# A nanobody against a bacterial DUF1902 protein

The target was a bacterial protein containing DUF1902, a domain of unknown function. The modelled site spanned several strands, their neighbouring loops and a helical surface, mixing charged and hydrophobic side chains.

Target sequence: MPNKVEFHIEALWDEQAHVWVATSEDVPGLATEADTQEALMEKLNMMVPELLVLNGVRIGKKTQIEVLSKRKALLPIAP

Starting nanobody (VHH): DVQLQASGGGSVQAGGSLRLSCVASQNNIETMTLGWYRQVPGSQRERVALIWLESTEYAGSVEGRFTISRDNAKNSIYLQMNNLKPEDSAVYYCRALTKGAYWGQGTQVTVSS

Backbone model:
Amino acid sequence: MPNKVEFHIEALWDEQAHVWVATSEDVPGLATEADTQEALMEKLNMMVPELLVLNGVRIGKKTQIEVLSKRKALLPIAP
Amino acid sequence: DVQLQASGGGSVQAGGSLRLSCVASQNNIETMTLGWYRQVPGSQRERVALIWLESTEYAGSVEGRFTISRDNAKNSIYLQMNNLKPEDSAVYYCRALTKGAYWGQGTQVTVSS
């Protein structure tokens, strides 16, 4: 049976909380946040395998995540 | 849509303790990432603690003093705050992450020296 080897995660900037919020259609139950992209990746490396095991998904050496990050910002207008 | 009701704030002297509570309108909070943020006027909200599944996470400034916990039967999370310091004074917000991100109303914590 084919195993999924790449899991897609979306990260959106939450301006009010000043964090990246990560969710995924590929990883059911994933909803987390972190201050930086680097902290988010560390957290995802811990959380995603745990969630995939709970969902009965096998993971192996080729398993990877792809994080697509999106942030909108208003350009500053200098006085 | 998840509604969150926070309570348990108040005034306390430094060194004291408070316990915050947050009740969620939905069942099944065990599948959510839940937590507490705090905000001082003029500053951005700061993450204090998160809980999900079997994991917890704390801001460095509160580690060892604050404890987050979850009671799935009561659809609630708690923040036990011990050895409180004046710099812990803030409005505390509970937050839930599921398919969306949700905030509770704030509860004021004031720590006097």

All structures and outcomes described here were predicted computationally, not measured by experiment. Residues were numbered sequentially along each chain, without an antibody numbering scheme. All substitutions were made in the binder, each round building on the current lead, which was at first the starting design.

## CDR contacts with the strands and helix

Round 1 introduced p.Thr33Val in CDR1, which was expected to hurt binding severely. Binder Thr33 had formed a hydrogen bond to the backbone of target Ala31, and with valine the complex could not be modelled reliably. Valine has nearly the same shape as threonine but carries a methyl in place of the hydroxyl, so it probably put a nonpolar group where a polar partner was needed.

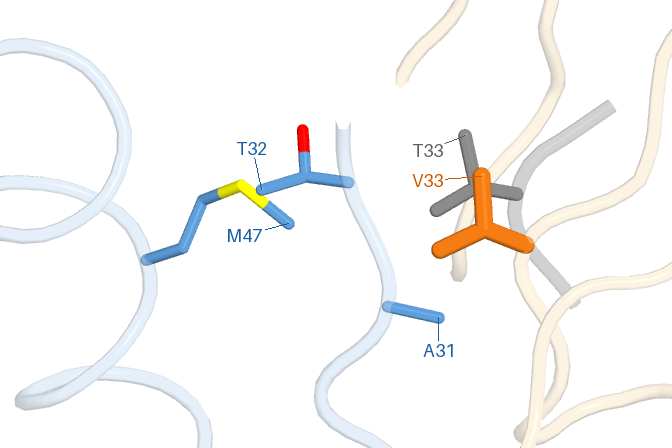
The p.Thr33Val substitution near target Ala31, Thr32 and Met47, with the old side chain gray, the new one orange and target residues blue. Each close-up shows one of several predicted models, with close polar atoms joined by dashes; some don't hold up in repeat predictions, and the text doesn't count them.

In round 2, p.Leu53Phe/p.Arg95Lys/p.Leu97Met was expected to hurt greatly. In CDR3, Arg95 had formed salt bridges with target Asp14 and Glu33, while Leu97 lay against target Ala31, Thr32 and Glu33. CDR2 Leu53 had only grazed the target's helix. Lysine keeps the charge but lacks arginine's broad guanidinium group, which suits bridging acids. With no dependable binding arrangement to inspect, however, no single substitution could be blamed.

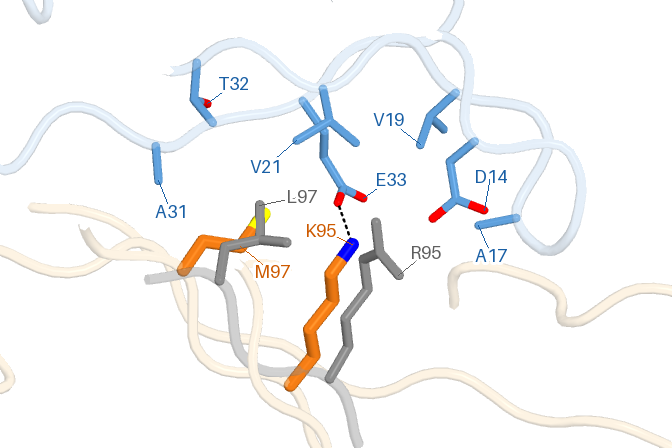
The p.Arg95Lys/p.Leu97Met substitutions near target Asp14, Ala31, Thr32 and Glu33.

Round 3 combined p.Thr33Ile/p.Leu50Ala/p.Ala101Ile and was expected to hurt heavily. The binder's placement became uncertain. The variant lacked the Thr33 hydroxyl, shortened CDR2 Leu50, which had rested against target Glu33, and enlarged CDR3 Ala101 near target Asp14. The result was consistent with round 1 but did not separate these effects.

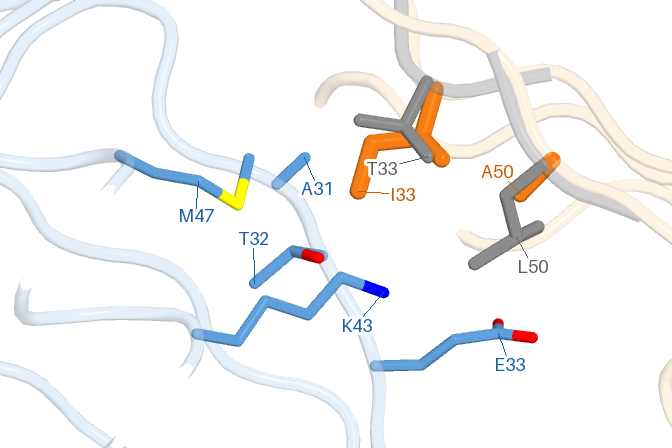
The p.Thr33Ile/p.Leu50Ala substitutions, laid onto the earlier design's pose, near target Ala31, Glu33 and Met47.

For round 4, p.Leu53Val/p.Arg95Lys/p.Leu97Phe, the predicted harm was large, and no credible complex emerged. As in round 2, both the binder's charged link to target Asp14 and Glu33 and the adjacent leucine had been altered, this time with a rigid ring replacing Leu97.

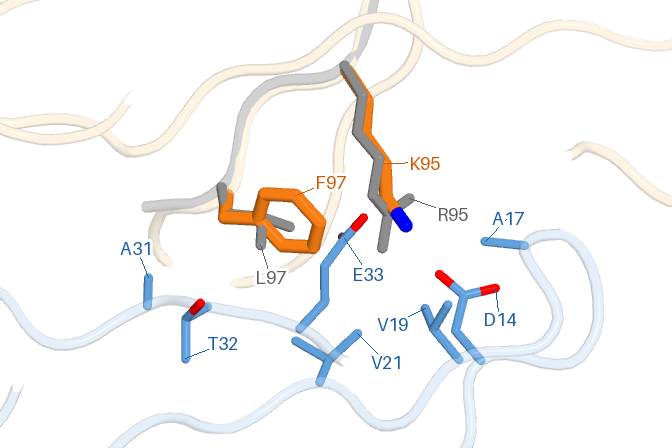
The p.Arg95Lys/p.Leu97Phe substitutions, laid onto the earlier design's pose, near target Asp14, Val21 and Glu33.

Round 5 brought p.Leu53Ile/p.Ser55Gly/p.Leu97Asn, which was expected to hurt badly and left the docking unresolved. Binder Leu53 and Ser55 had made only marginal contact with the helix. That made the polar amide replacing well-packed Leu97 a plausible cause, though it was not isolated.

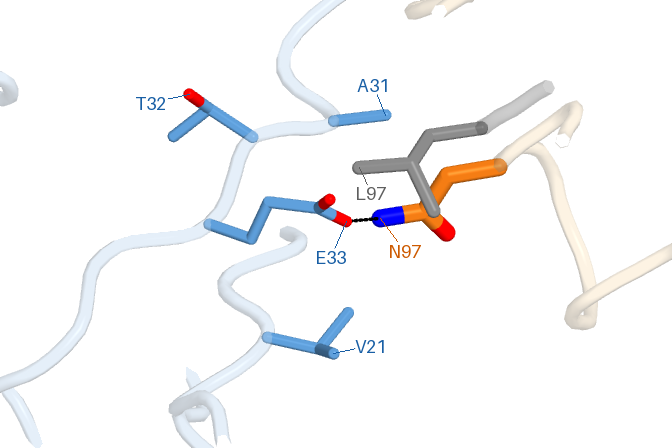
The p.Leu97Asn substitution near target Val21, Ala31, Thr32 and Glu33.

In round 6, p.Leu53Tyr was expected to make little difference. The leucine had just brushed target Leu51 and Leu54, whereas tyrosine settled against Leu51. The position evidently had room for a ring, but the added packing brought no clear benefit, and the starting design remained the current lead.

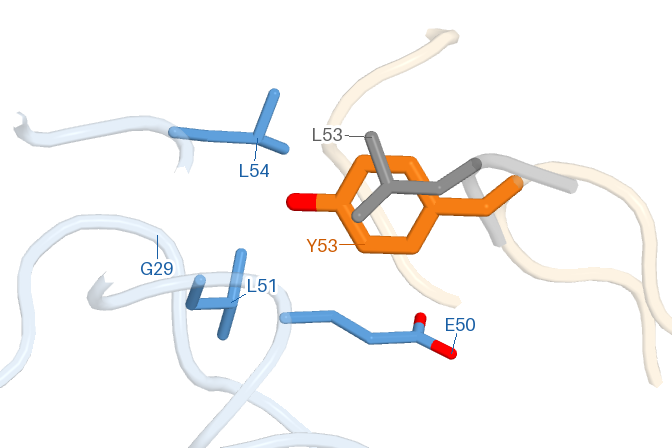
The p.Leu53Tyr substitution near target Glu50, Leu51 and Leu54.

Round 7 tested p.Leu97Met alone, and it was expected to hurt severely. Leucine's fit against target Ala31, Thr32 and Glu33 gave way to a complex that could not be placed with confidence. Methionine is similarly hydrophobic but unbranched and more flexible, suggesting that shape mattered here. This substitution could by itself have accounted for round 2, leaving the effect of p.Arg95Lys unknown.

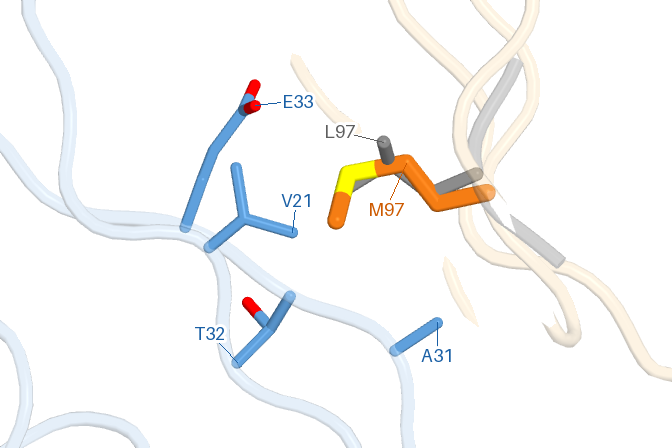
The p.Leu97Met substitution near target Val21, Ala31, Thr32 and Glu33.

## The rim of the site

Round 8 introduced p.Ala101Val, which was expected to help. The CDR3 alanine had scarcely reached target Asp14, but valine made nonpolar contact with target Val21, and binder Trp52 also came against target Lys43. A modestly larger side chain probably covered a hydrophobic spot on the strands that alanine had left open. This variant became the current lead.

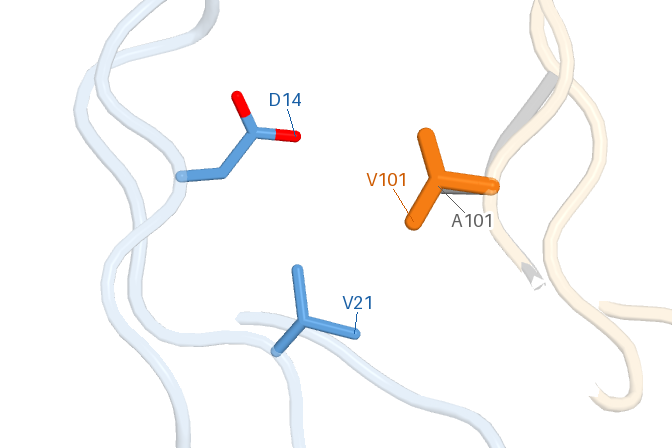
The p.Ala101Val substitution near target Asp14 and Val21.

In round 9, p.Ser55Arg was expected to leave binding about the same. The CDR2 serine had no consistent partner, while arginine lay along target Met46 and formed a salt bridge with target Glu50. Exposed salt bridges can cost as much in lost hydration and flexibility as they return, which may explain the result. The substitution was not kept.

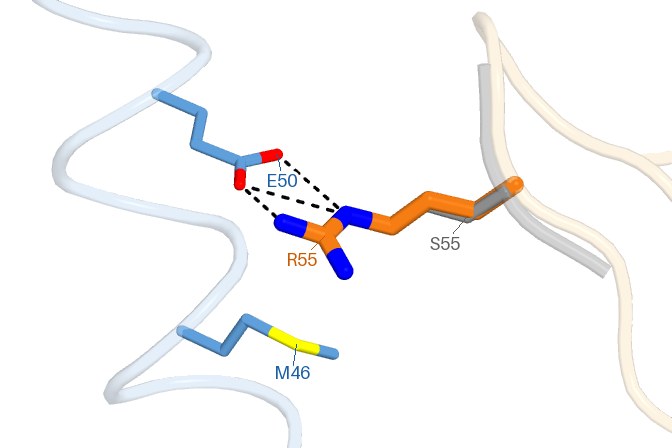
The p.Ser55Arg substitution near target Met46 and Glu50.

Round 10 combined p.Thr31Asp/p.Leu97Phe/p.Thr98Val and was expected to hurt greatly, yielding no trustworthy model of the complex. Binder Thr31 and Thr98 had only skimmed the target, near Gly29 and near Thr23 and Ala31 respectively. Replacing Leu97, which now also touched target Val21, was the likeliest source of the loss, given round 7.

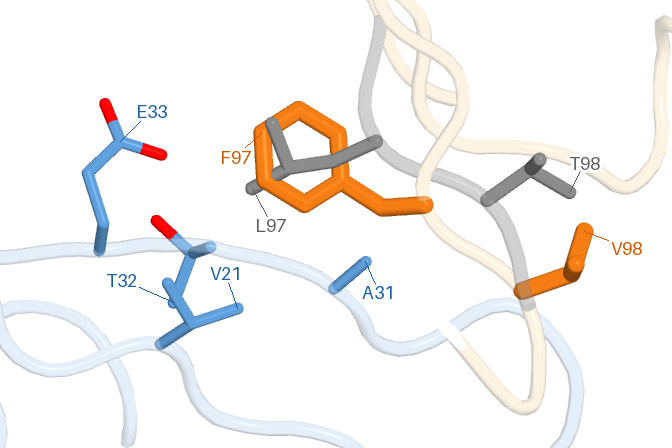
The p.Leu97Phe/p.Thr98Val substitutions near target Val21, Ala31, Thr32 and Glu33.

Round 11, p.Thr33Ala/p.Ser55Arg/p.Val101Leu, was expected to hurt. Binder Ala33 touched target Ala31 without the hydrogen bond, Arg55 paired with target Glu50, and Leu101 reached target Asp14 as well as Val21. Other contacts shifted: framework Arg47 switched from target Asp35 to Glu33, binder Tyr37 left target Ala17, and binder Leu50 left target Glu33. Either the missing hydroxyl or the longer residue at 101 could have contributed. Since a complex was still predicted with alanine at binder position 33, valine and isoleucine may have suffered from their nonpolar bulk as well as the lost hydrogen bond.

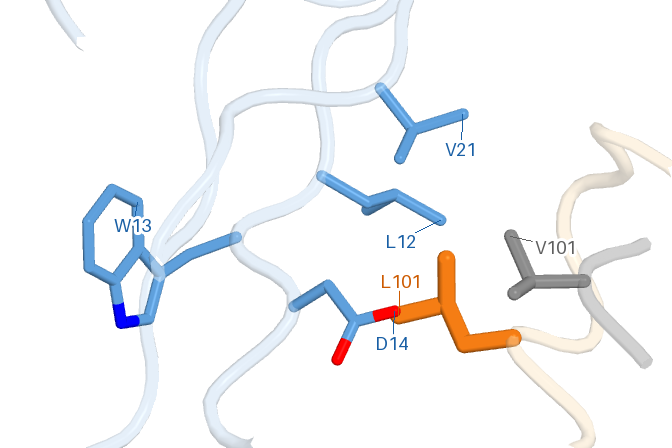
The p.Val101Leu substitution near target Asp14 and Val21, with the old binder laid onto the new pose.

In round 12, p.Leu53Arg was expected to help. Where leucine had made only glancing contact with the helix, arginine formed a salt bridge with target Glu50 and lay against target Leu54. Neighbouring binder Trp52 traded its contact with target Lys43 for Glu50 and Leu51, and framework Trp103 gained packing against target Gln16. Arginine's long stem and charged tip seemed to suit a surface with an acid beside leucines, offering a charge pairing that tyrosine could not. This variant became the current lead.

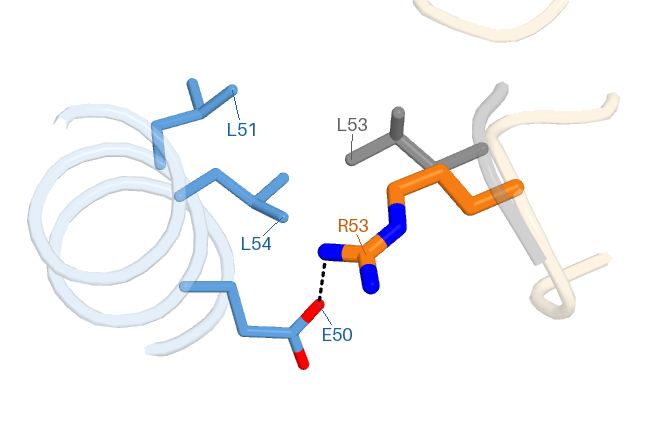
The p.Leu53Arg substitution near target Glu50, Leu51 and Leu54.

## The centre of the interface and its flanking loops

Round 13 tested p.Leu97Trp, and the predicted harm was large. Leucine's contacts with target Ala31, Thr32 and Glu33 were not replaced by any well-defined arrangement. The indole was probably too big for the space, although the methionine result showed that size was not the only constraint.

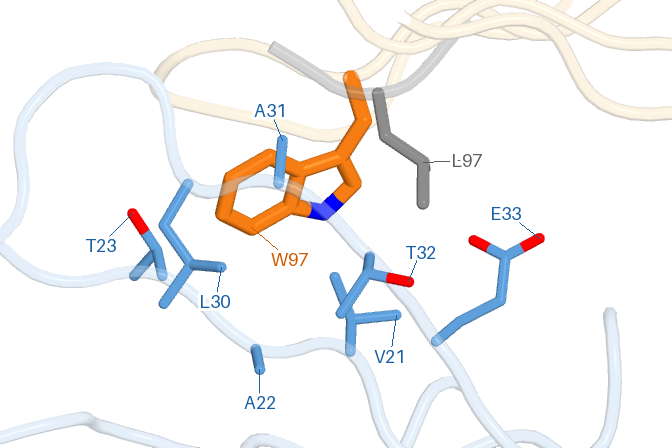
The p.Leu97Trp substitution near target Val21, Thr23, Ala31, Thr32 and Glu33.

In round 14, p.Leu50Tyr was expected to hurt heavily. The binder's leucine had rested against target Glu33, whereas tyrosine lay against target Lys43 instead. Binder Arg47 also ended up close to that lysine. The larger ring apparently gave up a useful contact and brought positive charges together.

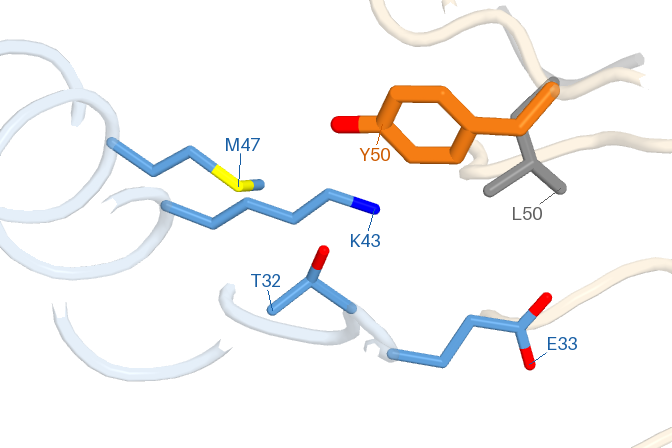
The p.Leu50Tyr substitution near target Thr32, Glu33, Lys43 and Met47.

Round 15 placed p.Ser55Arg on the current lead, where it was expected to have little effect. Serine had lightly touched target Met46, and arginine again lay along it and paired with target Glu50. With or without binder Arg53 nearby, these extra contacts gave no clear gain, and the substitution was not retained.

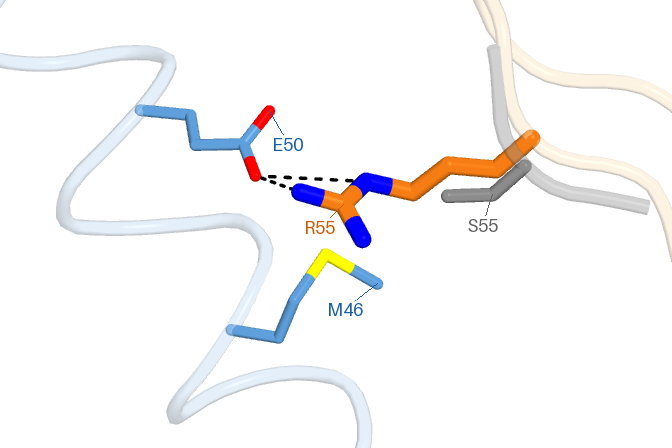
The p.Ser55Arg substitution beside target Met46 and Glu50.

Round 16 combined p.Arg53His/p.Leu97Asp/p.Thr98Ser and was expected to hurt severely, with no reliable placement of the binder. Histidine is shorter than arginine and mostly neutral, making it a poor partner for target Glu50. Aspartate at binder position 97 replaced hydrophobic packing with a negative charge beside target Glu33. Either could have mattered, while binder Thr98 had contributed little contact.

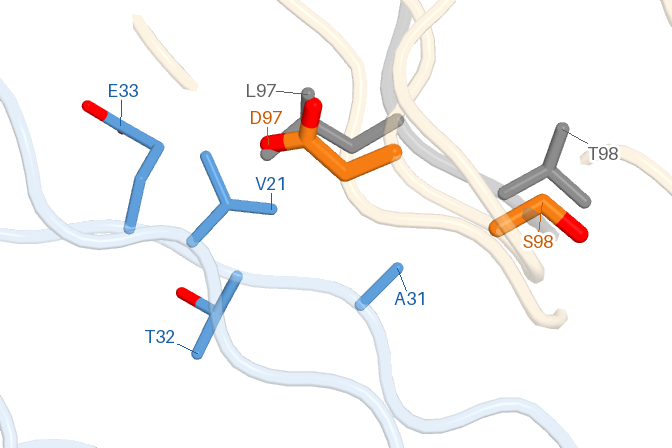
The p.Leu97Asp/p.Thr98Ser substitutions near target Val21, Ala31, Thr32 and Glu33.

Round 17 brought p.Ser55Arg/p.Thr56Pro/p.Thr98Trp, which was expected to help. Binder Arg55 made its familiar contacts with target Met46 and Glu50. Pro56, like the threonine before it, had no lasting contact with the target, and Trp98 only grazed target Ala31. Because p.Ser55Arg alone had been neutral, the gain appeared to need at least one of the other substitutions, but the contacts did not explain it. Proline may have stiffened CDR2. All three were carried into the current lead.

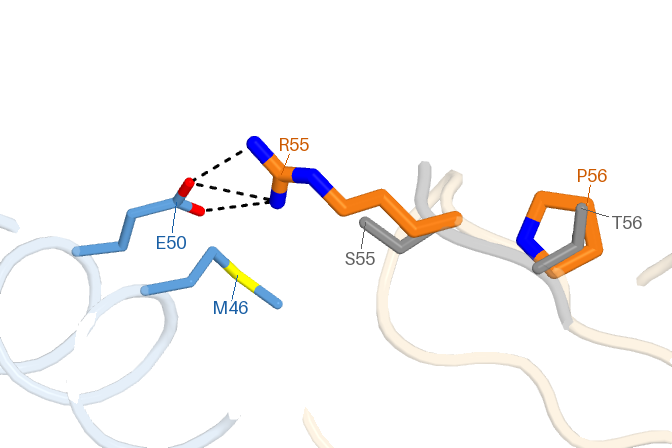
The p.Ser55Arg/p.Thr56Pro substitutions near target Met46 and Glu50.

In round 18, p.Leu97Pro was expected to hurt greatly. Proline touched target Val21, Thr32 and Glu33 but lost leucine's contact with Ala31. Binder Arg45, Arg55 and Val101 also lost their packing against target Gln16, Met46 and Val21 respectively. Proline's short ring and constrained backbone may have reshaped CDR3 and unsettled the wider interface.

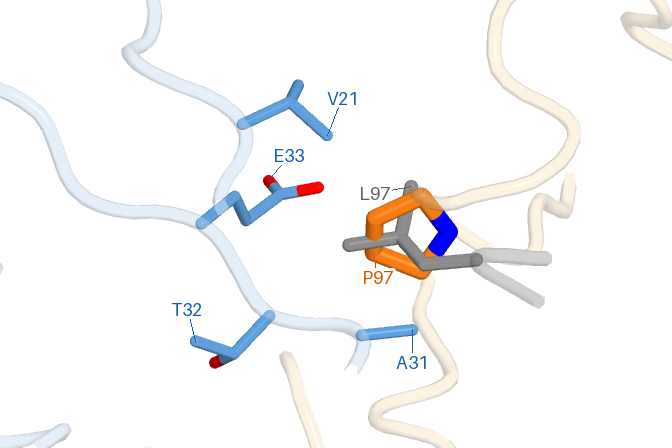
The p.Leu97Pro substitution near target Val21, Ala31, Thr32 and Glu33.

Round 19 introduced p.Thr31Ile, which was expected to change little. The CDR1 threonine had skimmed target Gly29 and Leu54, and isoleucine merely brushed Gly29, although binder Trp98 gained contact with that glycine. The position seemed too peripheral to reward a more hydrophobic residue, and threonine stayed.

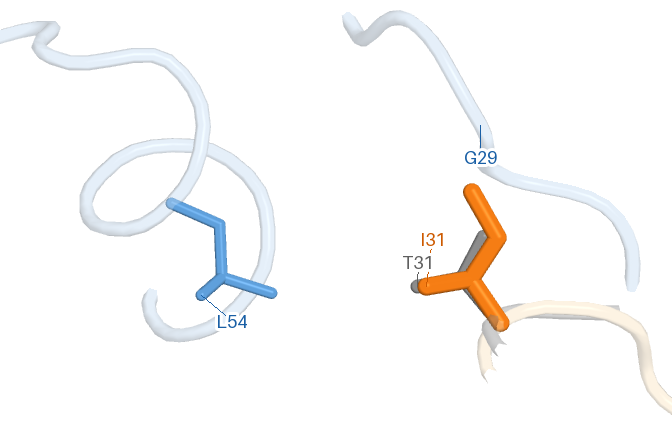
The p.Thr31Ile substitution near target Gly29 and Leu54.

## The whole interface

The best design was that of round 17, carrying p.Leu53Arg/p.Ser55Arg/p.Thr56Pro/p.Thr98Trp/p.Ala101Val. Its interface was modelled with confidence, and it was expected to bind far better than the starting nanobody.

Final sequence: DVQLQASGGGSVQAGGSLRLSCVASQNNIETMTLGWYRQVPGSQRERVALIWRERPEYAGSVEGRFTISRDNAKNSIYLQMNNLKPEDSAVYYCRALWKGVYWGQGTQVTVSS

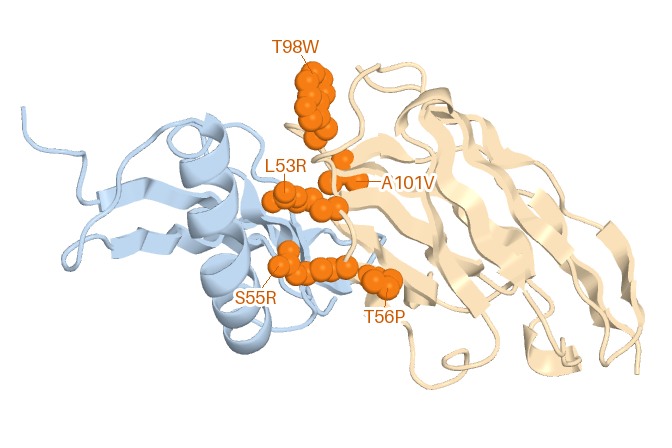
The final complex, with the target pale blue, the binder pale orange and the side chains that differ from the start as orange spheres.

The predictions favored preserving the contacts around target Ala31, Thr32 and Glu33. These called for a small hydrogen-bonding threonine at binder position 33 and compact, branched leucines at 50 and 97. Binder Arg95 bridged target Asp14 and Glu33, though it was never changed alone. Other contacts persisted untested: framework Tyr37, Gln44, Arg45, Arg47 and Trp103 met target Gln16, Ala17, His18, Glu33 and Asp35, while CDR2 Trp52 covered the helix and Glu57 paired with target Lys43.

At the rim, the predictions favored a modest hydrophobic residue, valine, at binder position 101 against target Val21, and arginine at 53 facing target Glu50. Binder Arg55, Pro56 and Trp98 were supported only as a group. The models argued against nonpolar replacements for binder Thr33, a bulky ring at binder position 50 and, most consistently, any of the tested replacements for Leu97, even one as similar as methionine.